An arginine, with its long arm and flat, positively charged tip, stands near the middle of the helical site on our target, small ribosomal subunit protein bS20 from Pseudarthrobacter chlorophenolicus.

Target sequence: MANIKSQKKRILTNEKARLRNNAVKSELRTAIRAVNTAVESADKDAAATALVSASRKLDKAVSKGVLHKNNAANRKSAISKKVNAL

The starting design is a 91-residue minibinder whose two helices lie along this site.

Starting sequence: SDEEDRIQKQILKNAQNIIDNAHARGEREVDDVEADVIRRLRESGDSSGKATAKAIRIGDRAFDKAQARIEKIAEKAIDNLEKQLEKLYAQ

The predicted pose of the binder on its target:
């Protein structure tokens, strides 16, 4: 049976980690949104530039341990296909 | 005791539910803002860098707001959890 201090620490630690991960995910959302916006506008040059930036940020999130490698690969593939279809 | 163990589990579960609900609400609010911003850009046809930057800023502000509210709710839920557990074991 864990004491009060240990139980509070566990919830607090988990919440701090979740909030930190949310901030990294927000940066990814912003980068992916820039790709999707450029694709919606049919702007090939903007879409290609945004794709490079989003791909780099996805790779960094994997190295930081925020995303699994397979998740990042799937997201990169999805946005690459959208850009390539322009 | 078994009764204290059951009450402790309920107190912990309630705090976690409050925190989880705050995250779910924040996600919905940010998703709604971003969907609205994307819809407005699509309707305008404006792909300029200024329009894109404005859309990003609106989404970022909504995210920051939601994160701040979640942090406040989580801190209060954890403080209340601590008080409830102290009361339980102070008999």
């Amino acid at each position: 049976m864990a004491n009060i201090k240990s139980q509070k620490k566990r919830i607090l630690t988990n919440e701090k980690a979740r909030l930190r991960n949310n901030a990294v995910k927000s940066e990814l959302r912003t980068a992916i949104r820039a790709v999707n916006t450029a694709v919606e506008s049919a702007d090939k040059d903007a879409a290609a530039t945004a794709l490079v930036s989003a791909s780099r940020k996805l790779d960094k999130a994997v190295s930081k341990g925020v995303l699994h490698k397979n998740n990042a690969a799937n997201r990169k593939s999805a946005i690459s296909k959208k850009v390539n279809a322009l | 005791s078994d009764e204290e163990d059951r009450i402790q589990k309920q107190i912990l579960k309630n705090a976690q539910n409050i925190i989880d609900n705050a995250h779910a609400r924040g996600e919905r609010e940010v998703d709604d803002v971003e969907a609205d911003v994307i819809r407005r850009l699509r309707e305008s046809g404006d792909s300029s860098g200024k329009a894109t930057a404005k859309a990003i800023r609106i989404g970022d502000r909504a995210f920051d707001k939601a994160q701040a509210r979640i942090e406040k709710i989580a801190e209060k839920a954890i403080d209340n959890l601590e008080k409830q557990l102290e009361k339980l074991y102070a008999q």

None of these binders has been made or assayed, so every structure, contact and effect on binding is a prediction. Each step edits the best design so far, called the reference, and is compared with it. An edit carries forward only when it produces a new reference.

## Step 1: His23

Q: Does glutamate in place of the binder's His23 raise, lower or preserve predicted binding?

A: It lowers predicted binding sharply. His23, on the first helix, hydrogen-bonds to the target's Glu15, Arg18 and Asn22 while resting against Glu15 and Arg18. The variant has no reliable bound arrangement. Losing the ring and bringing a negative charge near target Glu15 probably both hurt.

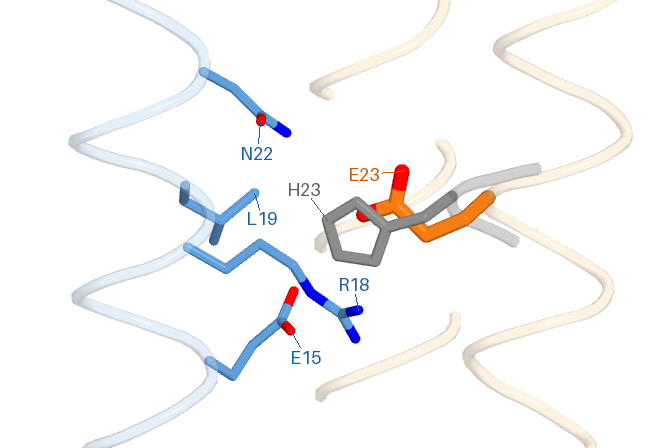
Glutamate (orange) in place of binder His23 (gray), overlaid on the reference pose, with target Glu15, Arg18, Leu19 and Asn22 in blue. These views use one predicted model apiece and draw its polar contacts as dashes; a bond that most other predictions lack is treated as absent in the text.

## Step 2: His23

Q: Does isoleucine in place of the binder's His23 damage modelled binding?

A: It does; modelled binding suffers badly. The binder can no longer be placed with confidence. Isoleucine adds no charge, but its side chain cannot hydrogen-bond to target Glu15, Arg18 or Asn22, suggesting that nonpolar bulk is not enough here.

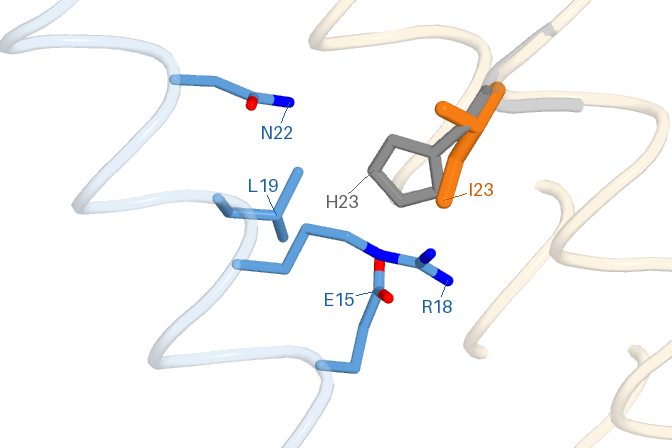
Isoleucine in place of binder His23, overlaid near target Glu15, Arg18, Leu19 and Asn22.

## Step 3: Tyr89

Q: Is tryptophan in place of the binder's Tyr89 an upgrade?

A: No, the prediction is more of a sidegrade. Near the end of the second helix, tyrosine lies against target Ile4. The larger tryptophan also reaches target Met1, and packing appears elsewhere with target Lys8, Glu15 and Leu19. The contacts do not explain why these additions bring no benefit.

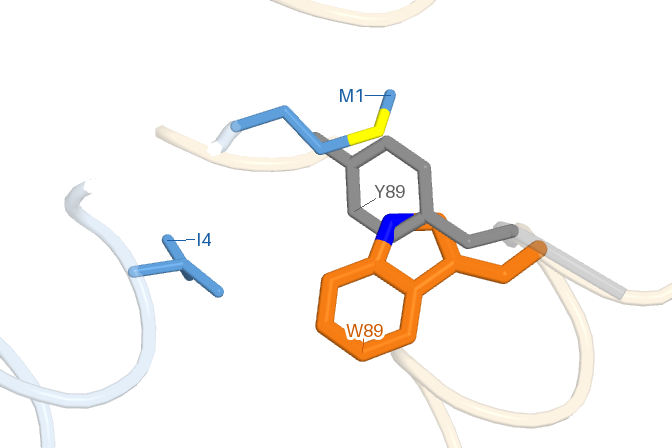
Tryptophan in place of binder Tyr89, beside target Met1 and Ile4.

## Step 4: Ile78

Q: Does aspartate in place of the binder's Ile78 strengthen or weaken the computed complex?

A: It greatly weakens the computed complex. Ile78, on the second helix, nestles against the target's Lys8, Ile11 and Leu12, whereas the variant finds no dependable fit. Burying a carboxylate on this largely nonpolar patch likely costs too much lost hydration, even with a lysine nearby.

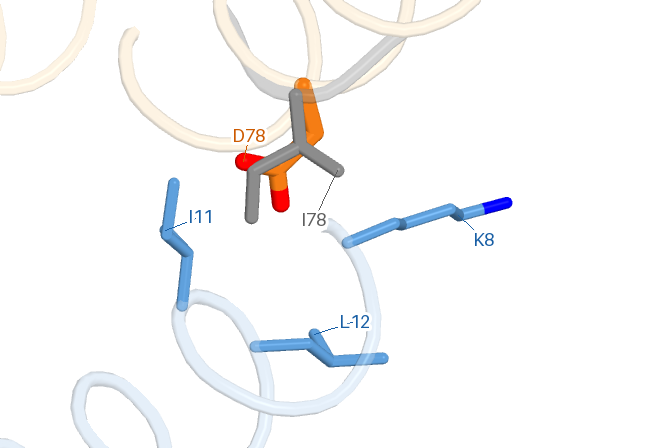
Aspartate in place of binder Ile78, overlaid near target Lys8, Ile11 and Leu12.

## Step 5: Glu71

Q: Weaker or stronger in prediction: the binder with aspartate in place of Glu71?

A: Much weaker, as predicted. Glu71, on the second helix, leans on target Leu19; with aspartate, the binder's placement becomes uncertain. The charge is unchanged, so glutamate's extra methylene may be what counts, covering the leucine while holding the carboxylate clear.

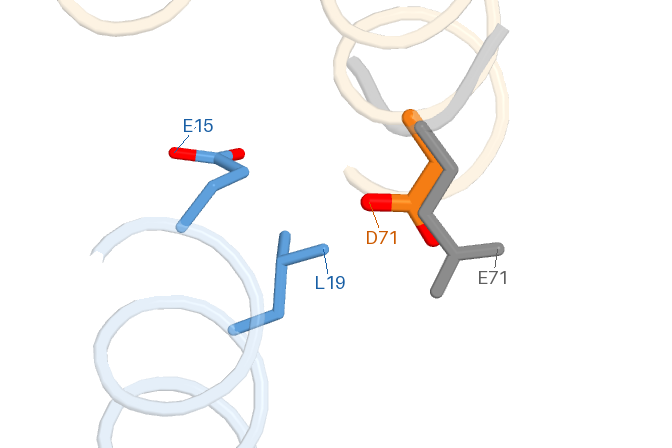
Aspartate in place of binder Glu71, overlaid near target Glu15 and Leu19.

## Step 6: Arg42

Q: Is the binder with histidine in place of Arg42 an improvement over the reference?

A: No, its predicted binding is on par. Arg42, on the first helix, forms a salt bridge with target Glu40, while histidine makes no lasting contact. The bridge seems dispensable, perhaps because water competes for charges at this end of the site.

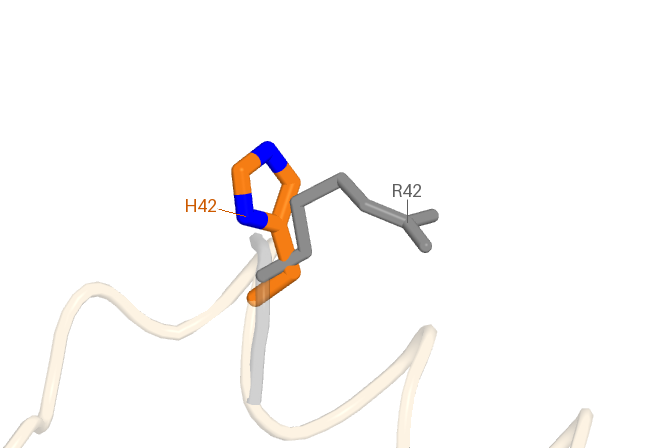
Histidine in place of binder Arg42, with no target residue close enough to draw.

## Step 7: Gln67

Q: Does alanine in place of the binder's Gln67 raise, lower or preserve expected binding?

A: It lowers expected binding. From the second helix, Gln67 hydrogen-bonds to target Asn22 and to the backbone of target Leu19. Alanine's methyl group can do neither, which may be why no convincing complex emerges.

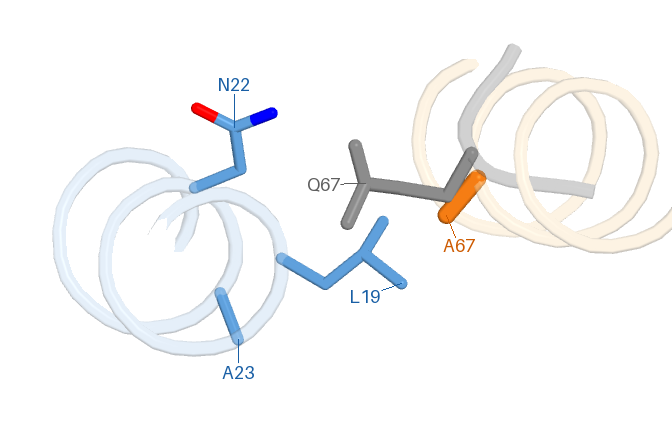
Alanine in place of binder Gln67, with target Leu19, Asn22 and Ala23.

## Step 8: His23

Q: Does tryptophan in place of the binder's His23 damage predicted binding?

A: It does; predicted binding suffers heavily, and the bound arrangement is in doubt. Tryptophan keeps an aromatic ring and a hydrogen-bond donor, but lacks histidine's acceptor nitrogen and may be too large to fit among target Glu15, Arg18 and Asn22.

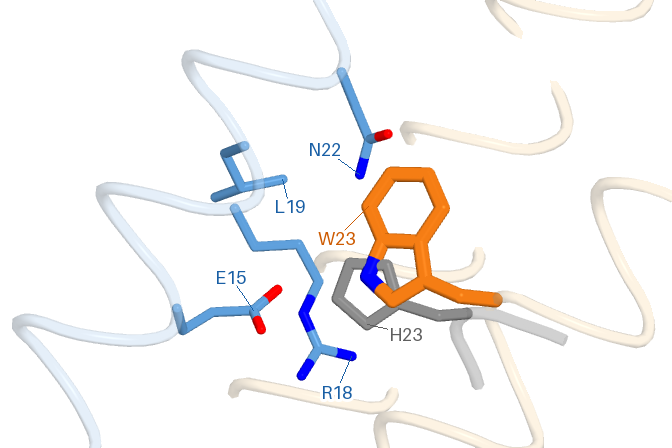
Tryptophan in place of binder His23, with target Glu15, Arg18, Leu19 and Asn22.

## Step 9: Asp20

Q: Is serine in place of the binder's Asp20 an upgrade?

A: No, a predicted downgrade. Asp20, about a turn from His23 on the binder's first helix, makes a salt bridge with target Arg18. With neutral serine, the binder has no trustworthy position on the target, suggesting that this arginine needs an opposing charge.

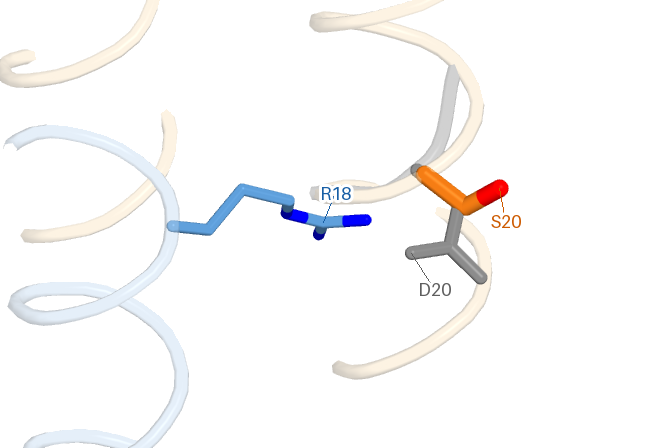
Serine in place of binder Asp20, overlaid near target Arg18.

## Step 10: Glu82

Q: Does aspartate in place of the binder's Glu82 strengthen or weaken the modelled complex?

A: It strengthens the modelled complex, and this variant becomes the reference. On the second helix, aspartate keeps glutamate's salt bridge to target Lys8 but gives up its packing there. Binder Leu81 now meets that lysine, binder Leu12 reaches target Ile4, and binder Ile19 touches target Glu15. Meanwhile, binder Ile78 leaves target Lys8 and Ile11, and binder Tyr89 leaves target Ile4. The shorter acid may let the helices settle better, though such mixed changes offer no single explanation.

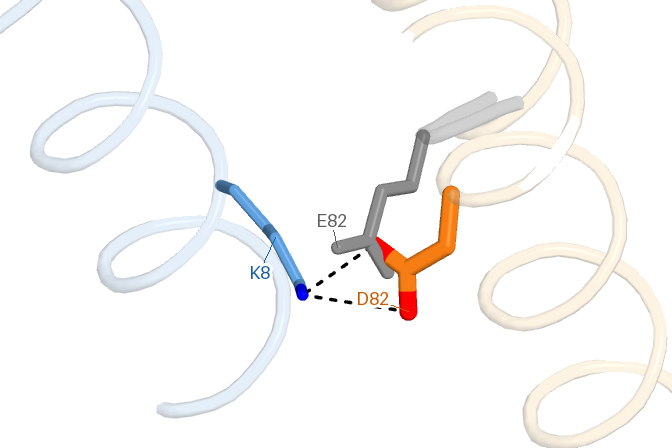
Aspartate in place of binder Glu82, beside target Lys8.

## Step 11: Gln67

Q: Weaker or stronger in prediction: the binder with leucine in place of Gln67?

A: It is predicted to be weaker. Leucine touches target Ala23 but forfeits the hydrogen bonds to target Leu19 and Asn22. Binder Phe63 also loses target Asn22 and Ala23, and binder Thr52 loses target Thr37. Similar bulk apparently cannot replace the amide.

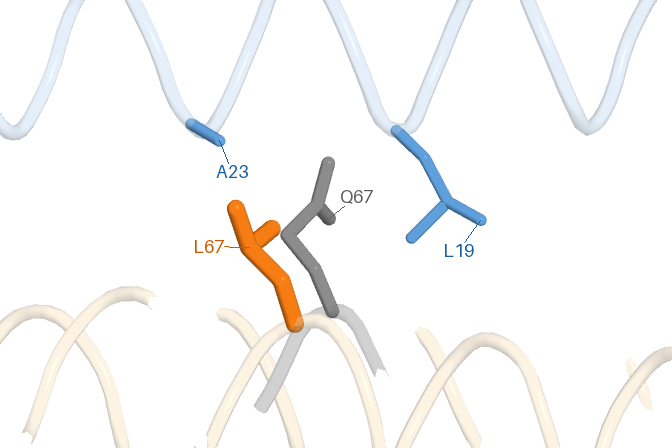
Leucine in place of binder Gln67, with target Leu19 and Ala23.

## Step 12: His23

Q: With Asp82 now present, is the binder with isoleucine in place of His23 an improvement over the reference?

A: No, it is a large setback for predicted binding. Histidine here retains its hydrogen bonds to target Glu15, Arg18 and Asn22 and also rests on target Leu19. Isoleucine again leaves the complex poorly defined, so the distant Asp82 does not seem to compensate for losing this network.

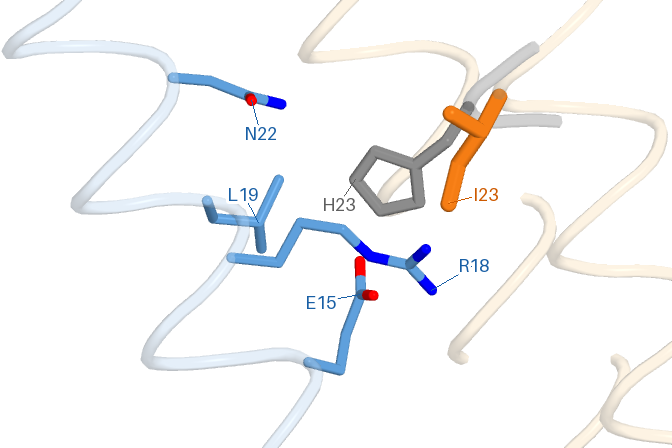
Isoleucine in place of binder His23, overlaid near target Glu15, Arg18, Leu19 and Asn22.

## Step 13: Gln67

Q: Does asparagine in place of the binder's Gln67 raise, lower or preserve computed binding?

A: It lowers computed binding. Asparagine carries the same amide on a shorter arm, and only grazes target Leu19, Asn22 and Ala23. Taken with alanine and leucine, this suggests that the hydrogen bonds require both glutamine's chemistry and its reach.

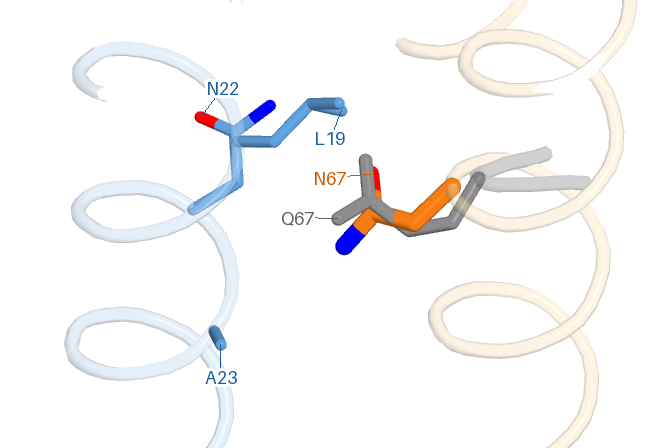
Asparagine in place of binder Gln67, with target Leu19, Asn22 and Ala23.

## Step 14: Ile56

Q: Does valine in place of the binder's Ile56 damage predicted binding?

A: It doesn't; predicted binding is stable, and the reference stands. Ile56, on the second helix, sits against target Thr30. Valine, one carbon smaller, merely brushes target Thr30 and Arg33, so the closer packing appears to add little.

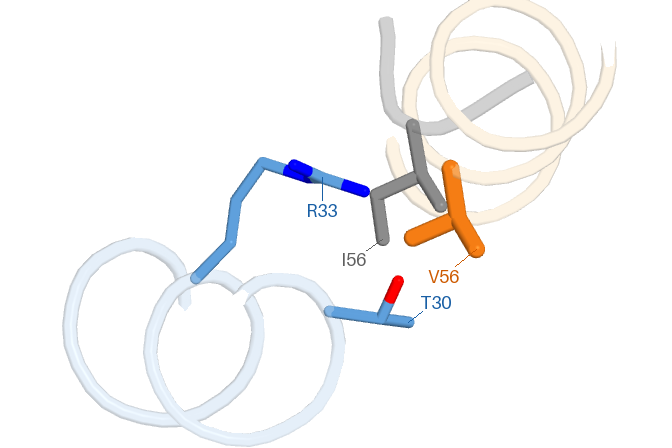
Valine in place of binder Ile56, near target Thr30 and Arg33.

## Step 15: Leu12

Q: Is methionine in place of the binder's Leu12 an upgrade?

A: No, it is computed to be a downgrade. This first-helix leucine contacts target Ile4 and Gln7. Methionine keeps both and adds target Ile11, while binder Tyr89 replaces binder Leu85 against Ile4. The contacts alone do not explain the decline; ordering methionine's flexible chain may carry a cost.

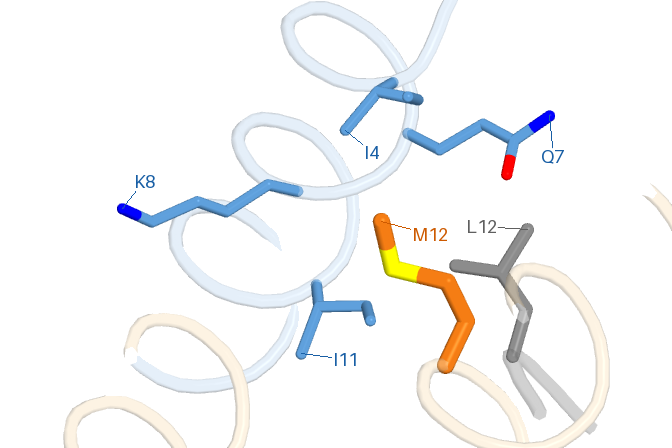
Methionine in place of binder Leu12, with target Ile4, Gln7, Lys8 and Ile11.

## Step 16: Phe63

Q: Does arginine in place of the binder's Phe63 strengthen or weaken the predicted complex?

A: It weakens the predicted complex. Phe63, on the second helix, covers target Asn22, Ala23 and Ser26. Arginine instead hydrogen-bonds to target Ser26 and Thr30 and lies along Ser26 and Glu27. The binder shifts: its Glu34 gains target Thr30 and its Gly49 backbone gains target Asp45, but its Gln67 loses target Asn22 and its Thr52 loses target Thr37. The new polar contacts seem a poor trade for the ring and the original alignment.

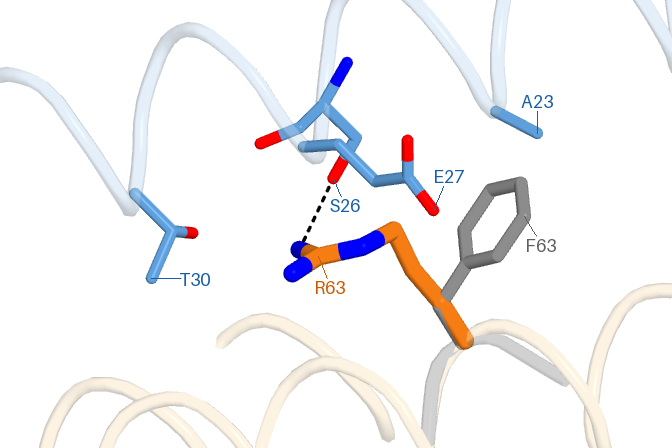
Arginine in place of binder Phe63, with target Ala23, Ser26, Glu27 and Thr30.

## Step 17: Phe63

Q: Weaker or stronger in prediction: the binder with tyrosine in place of Phe63?

A: Neither; expected binding is about the same, so phenylalanine stays. Tyrosine still covers target Asn22 and Ser26 and hydrogen-bonds to the backbone of target Ala23. Packing also appears elsewhere with target Arg29 and Glu40. The ring probably does the main work, with the new hydrogen bond only repaying the hydroxyl's lost contact with water.

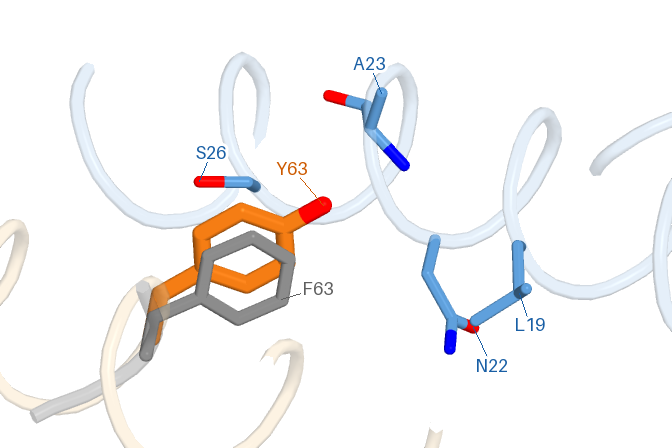
Tyrosine in place of binder Phe63, with target Leu19, Asn22, Ala23 and Ser26.

## Step 18: Leu12

Q: Is the binder with phenylalanine in place of its Leu12 an improvement over the reference?

A: Yes, a predicted improvement, and it becomes the reference, retaining Asp82. The ring keeps leucine's contacts with target Ile4 and Gln7 and extends to Lys8 and Ile11, although binder Ile19 leaves target Glu15 and binder Ile78 leaves target Leu12. Methionine also reaches Ile11 yet fares worse, so the benefit plausibly comes from a broad, rigid surface.

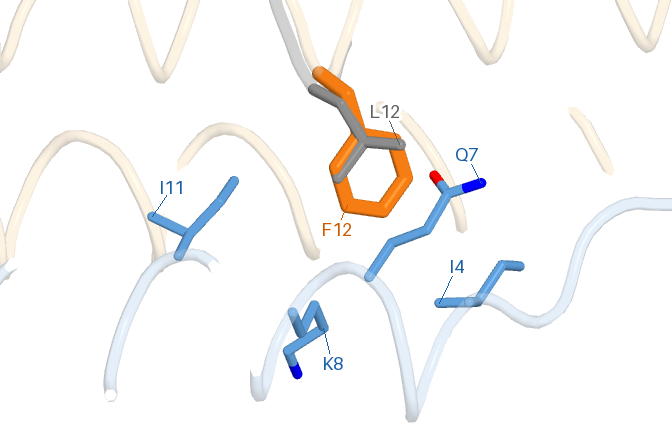
Phenylalanine in place of binder Leu12, with target Ile4, Gln7, Lys8 and Ile11.

## Step 19: Leu41

Q: Does phenylalanine in place of the binder's Leu41 raise, lower or preserve predicted binding?

A: It raises predicted binding greatly, giving a new reference. Leu41, late in the first helix, has no consistent target contact, whereas phenylalanine presses against target Thr37 and Glu40. Binder Val30, Arg42 and Ser47 gain packing with target Arg29, Glu40 and Ser41, respectively. Binder Glu34 loses its salt bridge to target Arg29, and binder Thr52 leaves Thr37. The ring likely spans a gap to the carbon-rich parts of these polar target residues.

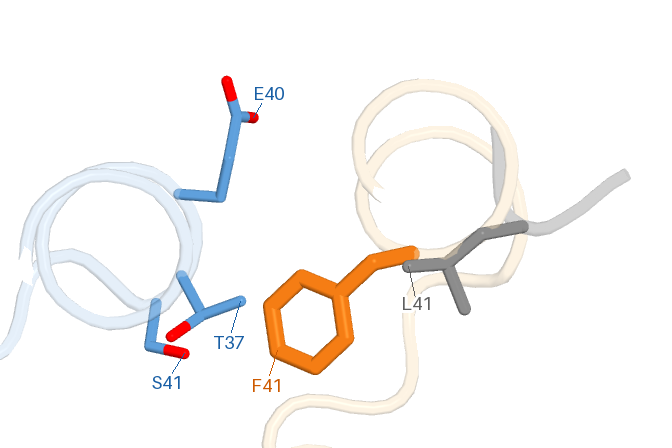
Phenylalanine in place of binder Leu41, with target Thr37, Glu40 and Ser41.

## What the target wants

The best design overall has aspartate in place of Glu82 and phenylalanine in place of both Leu12 and Leu41. It is predicted to bind far better than the starting design, with a confidently modelled interface.

Final sequence: SDEEDRIQKQIFKNAQNIIDNAHARGEREVDDVEADVIRRFRESGDSSGKATAKAIRIGDRAFDKAQARIEKIAEKAIDNLDKQLEKLYAQ

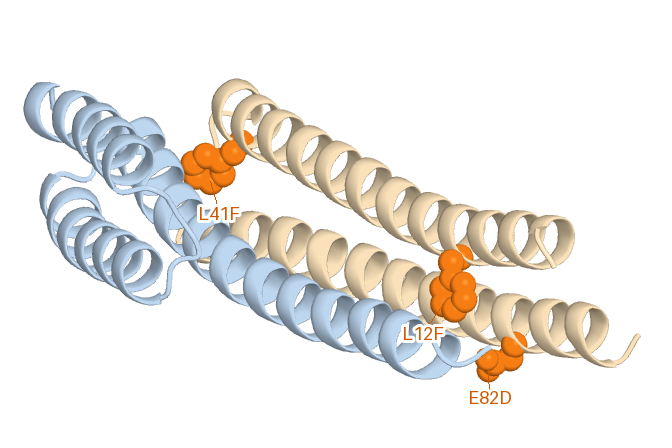
The final complex, with the target pale blue, the binder pale orange, and binder Phe12, Phe41 and Asp82 as orange spheres.

At the centre of the site, the predictions favor precise polar partners: binder His23 among target Glu15, Arg18 and Asn22, binder Asp20 opposite Arg18, and binder Gln67 reaching Asn22 and the target's Leu19 backbone. Around these, they favor glutamate's length at binder position 71, a nonpolar side chain at 78, and phenylalanine or tyrosine at 63.

Toward the ends, they favor phenylalanine at binder position 12, facing target Ile4 and Ile11, and at 41, facing target Thr37 and Glu40, plus a short acid at 82 for target Lys8. Binder positions 42, 56 and 89 tolerate the edits tried. Binder Asp31, Glu34 and Asp60 pair with target Arg29 or Arg33, but no step tests their importance.

The predictions argue against replacing binder His23, shortening Gln67 or Glu71, stripping the amide from 67 or the charge from 20, and placing aspartate at 78, arginine at 63 or methionine at 12. Overall, they favor an intact polar centre with rigid aromatic packing on either side.